Client: The target is a helix-turn-helix type 11 domain-containing protein from Planctomycetota.

Target sequence: MGRKKVDASAVSLTSLRAARLYRLLTLLRSGPQTRAALLRRLKLDVRGFYRDLESLRALGIEVNVGDDTKYTLVGEVDDALAKLPFPDPGLNVRDALQLSIGNSSAHRKLKQRVNSFLNGPRGGPNKPR

Starting minibinder: PSLEEIIRSILERGKRRGMHPFEVAFMAKTVVYRYKGEELKEALAILLRAFRQTYSEKDYEDVKVIYYTPERLAEAEALQ

Consultant: Every structure and binding outcome here comes from prediction, and none from measurement.

Client: The first mutant is I66D. The binder's I66, in helix 4, rests against target R47 and Y50. Is the edit beneficial, detrimental or neutral?

Consultant: Neutral, as predicted, so the starting design remains the parent, meaning the best design so far. D66 forms a salt bridge with target R47 but loses Y50, and the gain may simply offset the loss.

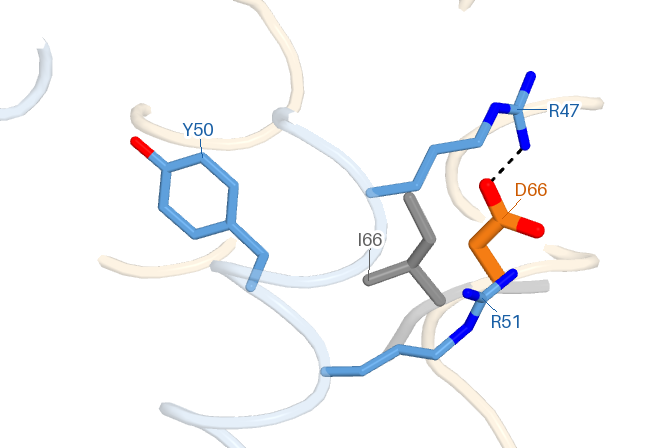
I66D beside target R47, Y50 and R51, with the old side chain gray, the new one orange and target residues blue. Only one of the repeated predictions is pictured each time, with dashes for its possible hydrogen bonds; the text counts only contacts that most of the models share.

Client: In binder helix 2, F26 sits among target Y50, L53, V63, V65 and Y71. Should F26N go into affinity maturation?

Consultant: No; it is predicted to undermine binding severely. No reliable bound arrangement emerges. A small polar amide is probably a poor substitute for a ring on this hydrophobic patch.

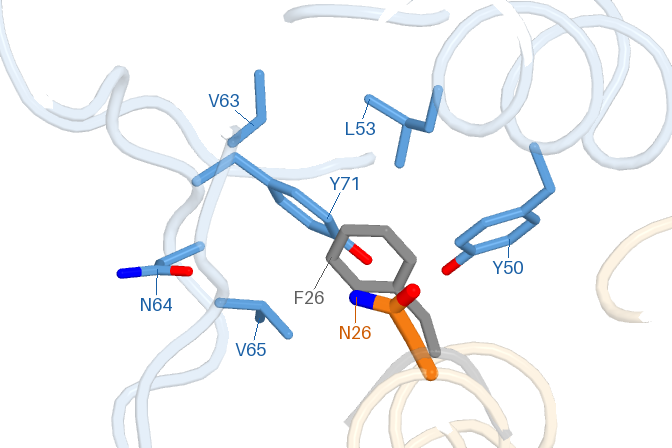
F26N among target Y50, L53, V63, V65 and Y71.

Client: Does F26Q, replacing the same ring on that patch, leave binding better or worse than the parent's?

Consultant: Worse, by prediction. Q26 still touches target L53 and V65 and hydrogen-bonds to the V63 backbone, but loses Y50 and Y71. Binder E23 also loses its salt bridge to target R35. Glutamine seems to fill the site only partly.

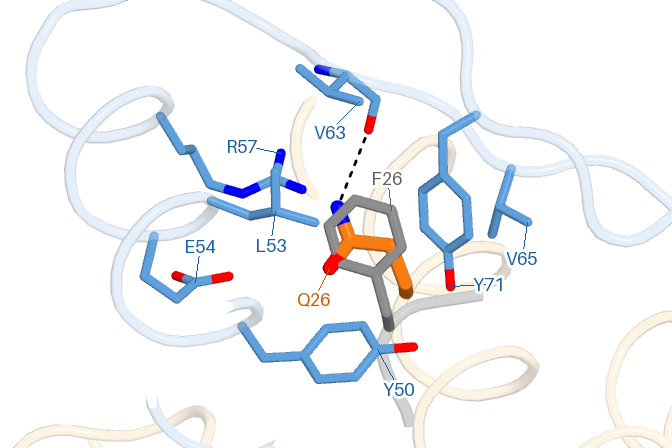
F26Q with target Y50, L53, V63, V65 and Y71.

Client: Binder F22, also in helix 2, lies against target V46, R47 and Y50. Should I prioritize F22Q when choosing which binders to make?

Consultant: No, deprioritize it; predicted binding falls. Q22 keeps target V46 and Y50 but loses R47, suggesting that the broad ring covers this surface better.

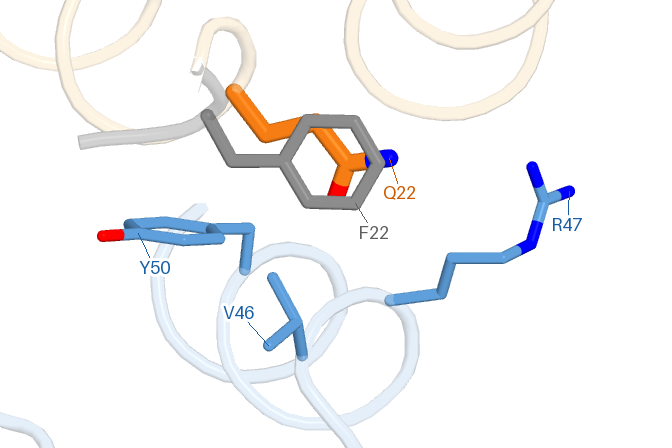
F22Q beside target V46, R47 and Y50.

Client: In binder helix 1, R17 hydrogen-bonds to the backbone of target D67. Which label fits R17Q?

Consultant: Beneficial, in the prediction, and this mutant becomes the parent. Q17 makes no lasting contact with the target, so the contacts don't explain the gain.

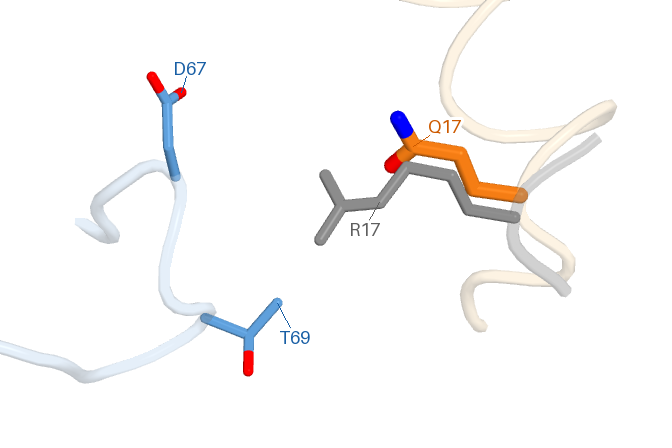
R17Q near target D67 and T69.

Client: Binder K29, in helix 2, forms a salt bridge with target E54 but also lies near the positive R57. Should K29I go into affinity maturation?

Consultant: Yes; it is expected to boost binding, and it joins R17Q in the parent. I29 only grazes target E54 and R57, and binder F26 loses contact with target V63. Removing the repulsion from R57 may be worth more than the salt bridge, and an uncharged side chain may sit more easily between opposite charges.

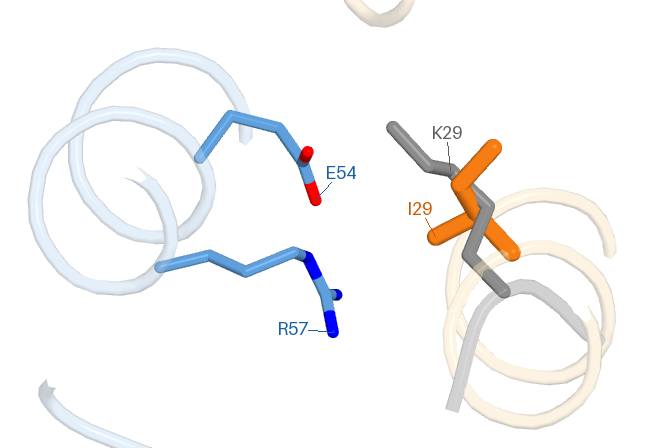
K29I beside target E54 and R57.

Client: E23, in binder helix 2, makes a salt bridge with target R35 and hydrogen bonds with Y50 and Y71. Is binding better or worse with E23T?

Consultant: Far worse, as modelled, with no dependable placement on the target. Threonine is uncharged and probably too short to reach those partners.

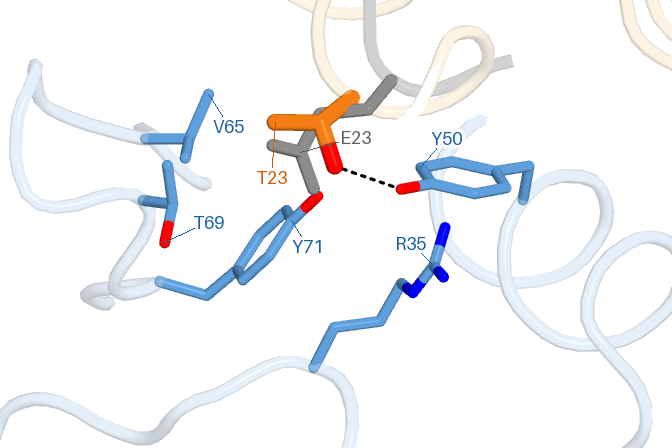
E23T with target R35, Y50 and Y71.

Client: Should I prioritize F22E, which puts an acid where the binder's ring meets target V46, R47 and Y50?

Consultant: No; computed binding falls sharply. The complex cannot be modelled with confidence. Although target R47 is positive, this spot seems to need nonpolar coverage, and partly burying a charge is costly.

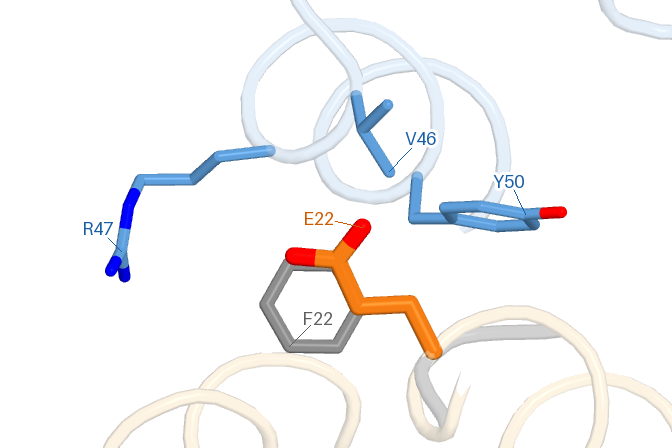
F22E laid onto the earlier design's pose, beside target V46, R47 and Y50.

Client: Binder Y67, in helix 4, leans on target Y50 and E54. How would you label Y67G?

Consultant: Strongly detrimental to predicted binding. No convincing bound structure results. Glycine removes the whole side chain and tends to loosen helices, and either effect could be responsible.

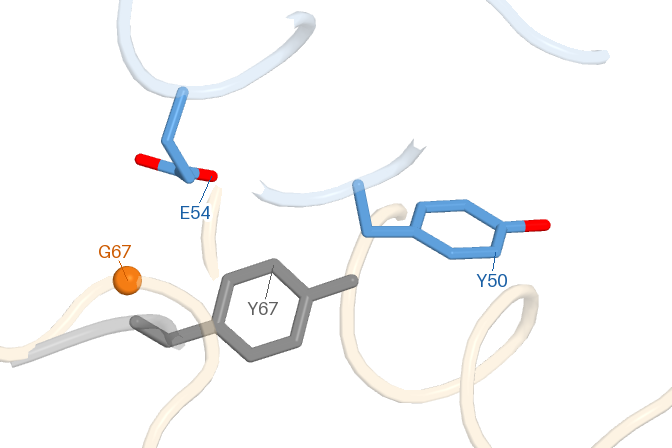
Y67G beside target Y50 and E54.

Client: E23Q keeps the length of the binder glutamate that links target R35, Y50 and Y71. Does it belong in affinity maturation?

Consultant: No; it is predicted to weaken binding greatly. Q23 hydrogen-bonds to target R35 and touches Y50, but the salt bridge and the hydrogen bonds to the tyrosines are gone. Together with E23T, this suggests that the carboxylate itself matters.

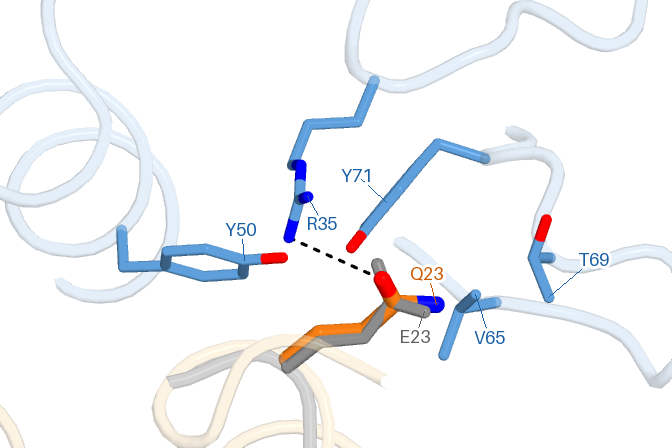
E23Q with target R35, Y50 and Y71.

Client: T30, in binder helix 2, hydrogen-bonds to target R57. Does T30Y bind better or worse than the parent?

Consultant: Much worse, by prediction. Y30 lies against target E62 and gives up the bond to R57, while binder E23 loses its hydrogen bond to target Y50. The ring may be too bulky here, disturbing the fit further along the helix.

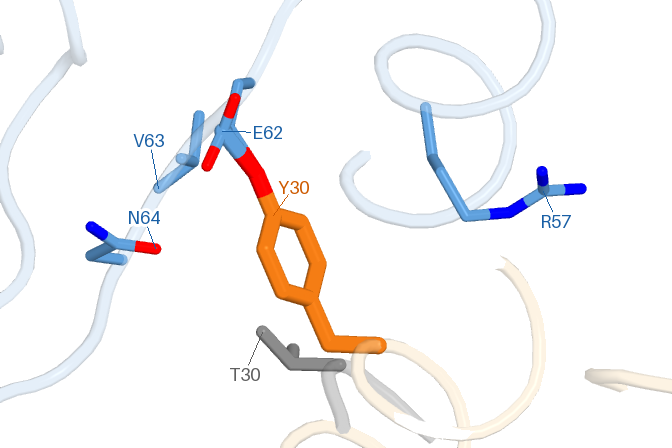
T30Y near target R57, E62, V63 and N64.

Client: Binder I29 only brushes target E54 and R57. Should I put I29D high on my list?

Consultant: No; expected binding falls. D29 gains a salt bridge with target R57, and binder R34 gains one with target E62. However, binder H20 and I66 lose contact with target V46 and R51, respectively. An acid near target E54 may trade one repulsion for another, and the new ion pairs apparently don't repay the lost packing.

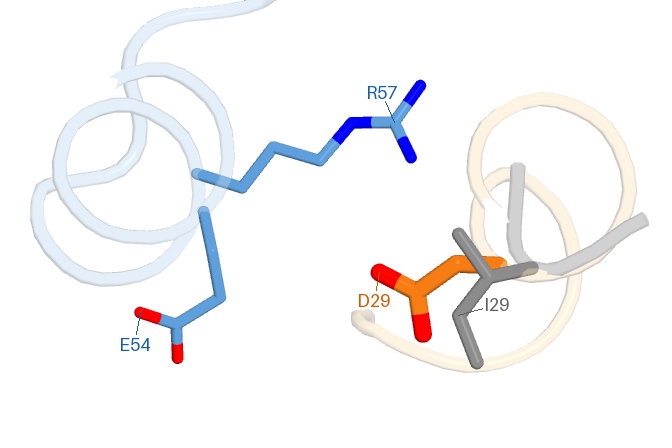
I29D beside target E54 and R57.

Client: F22A trims away the binder ring that covers target V46, R47 and Y50. Beneficial, detrimental or neutral?

Consultant: Detrimental, as computed. A22 reaches only target Y50. Being nonpolar is apparently not enough, and the side chain also needs size.

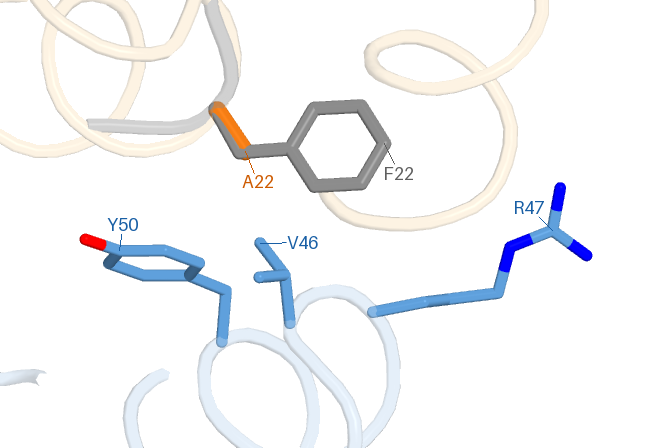
F22A with target V46, R47 and Y50.

Client: And should F22D, replacing that same ring, go into affinity maturation?

Consultant: No; modelled binding suffers badly, and the binder has no trustworthy position on the target. Both acids fare worse at position 22 than glutamine or alanine, which points to a penalty for negative charge on top of the lost packing.

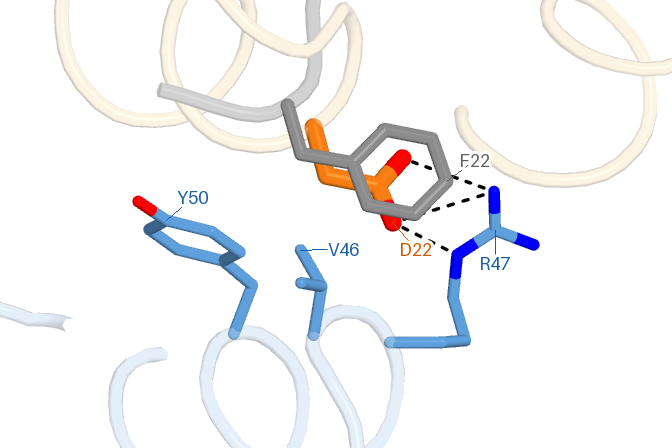
F22D beside target V46, R47 and Y50.

Client: Y67F removes the hydroxyl from the binder tyrosine next to target Y50 and E54. Better or worse?

Consultant: Neither; predicted binding looks about equal, and the parent keeps Y67. F67 retains the same contacts. Set beside Y67G, this suggests that the ring is useful and the hydroxyl dispensable.

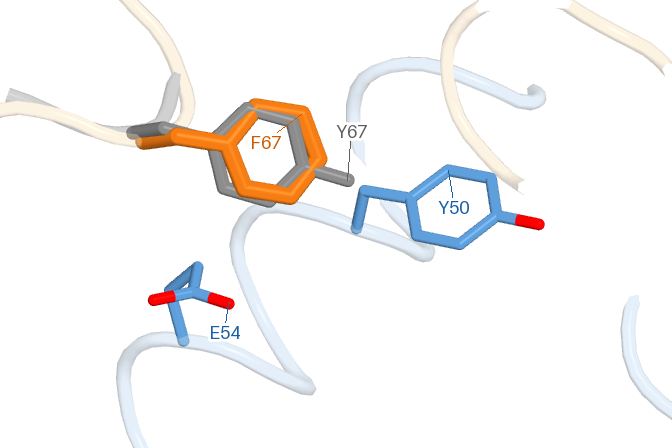
Y67F with target Y50 and E54.

Client: Should I prioritize T30N, which replaces the binder threonine that hydrogen-bonds to target R57?

Consultant: Yes; predicted binding rises, and the parent now carries R17Q/K29I/T30N. N30 keeps the bond to target R57 and adds one to the V63 backbone, while binder F26 regains contact with V63. A compact amide can both donate and accept hydrogen bonds, which likely lets it link these partners where tyrosine does not.

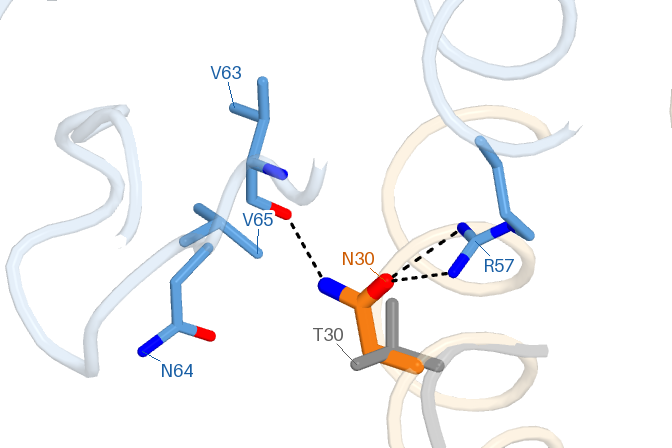
T30N near target R57, V63, N64 and V65.

Client: V32, in binder helix 2, has no consistent contact with the target. What label does V32A get?

Consultant: Neutral, in the prediction, so it isn't carried forward. A32 doesn't engage the target either, which is probably why the edit matters little.

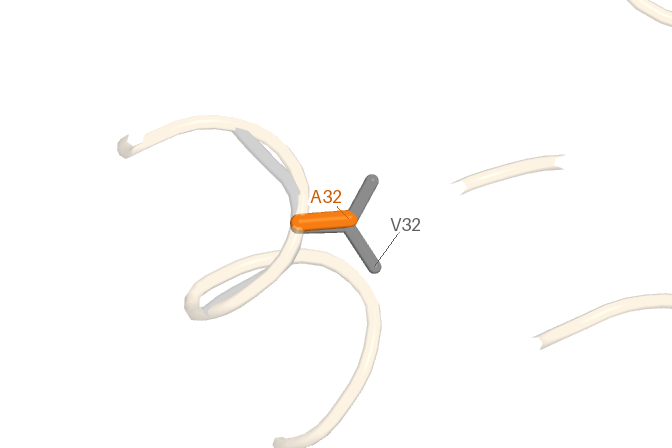
V32A, with no target residue close enough to be drawn.

Client: In this parent, binder I66 touches target R47, Y50 and R51. Should I66E go into affinity maturation?

Consultant: No; it is expected to undermine binding heavily. E66 forms salt bridges with target R47 and R51 but no longer packs against Y50 or R51. Exposed ion pairs may be poor compensation for that packing. Still, the contacts don't explain why I66D is tolerated, and that comparison involves a different parent.

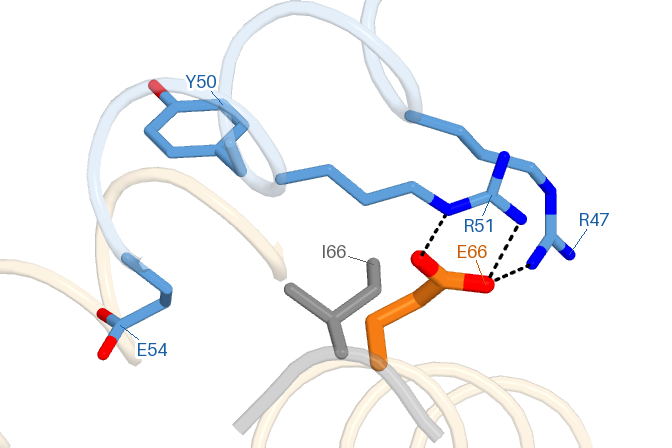
I66E beside target R47, Y50, R51 and E54.

Client: F26Y adds a hydroxyl to the binder ring nestled among target Y50, L53, V63, V65 and Y71. Is it better or worse than the parent?

Consultant: Neither; computed binding is about the same, so F26 stays. Y26 keeps those contacts and hydrogen-bonds to the backbone of target V63, and binder Y67 picks up target Y50. The aromatic ring seems to do the main work, with the new bond perhaps only repaying the cost of taking the hydroxyl out of water.

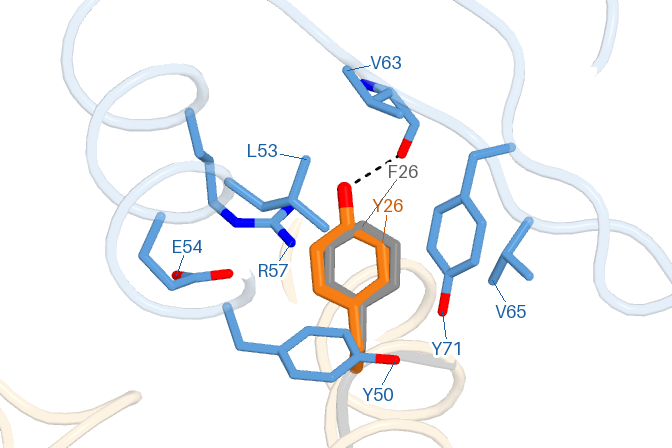
F26Y among target Y50, L53, V63, V65 and Y71.

Client: Which design is the best overall?

Consultant: The R17Q/K29I/T30N mutant. It is predicted to bind far better than the starting design, and its interface is modelled with confidence.

Its sequence is: PSLEEIIRSILERGKRQGMHPFEVAFMAINVVYRYKGEELKEALAILLRAFRQTYSEKDYEDVKVIYYTPERLAEAEALQ

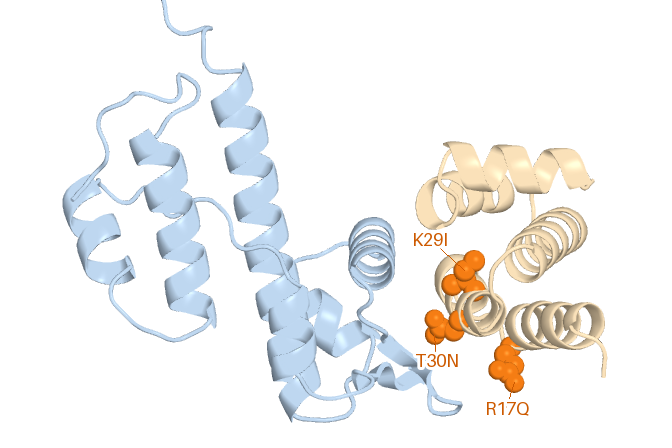
The whole final complex, with the target pale blue, the binder pale orange and the side chains that differ from the start as orange spheres.

Client: So what does this target want from a binder?

Consultant: The predictions favor an interface built on binder helix 2, with aromatic rings at positions 22 and 26. F22 covers target V46, R47 and Y50, while phenylalanine or tyrosine at 26 fills the patch formed by target Y50, L53, V63, V65 and Y71. They also favor glutamate at binder position 23, to engage target R35, Y50 and Y71, and asparagine at 30, to link target R57 with the V63 backbone. At binder position 29, uncharged isoleucine is preferred to lysine or aspartate, and at 17, glutamine to arginine.

Binder helix 4 adds support through a ring at 67, either tyrosine or phenylalanine, and isoleucine at 66, where aspartate is tolerated in the starting design.

The predictions argue against small or polar replacements for the binder's rings, especially acids at 22, asparagine at 26 and glycine at 67. They also disfavor removing the charge at 23, tyrosine at 30 and glutamate at 66. Although this face of the target is rich in arginine, none of the acids introduced here improves predicted binding, even when it forms a salt bridge.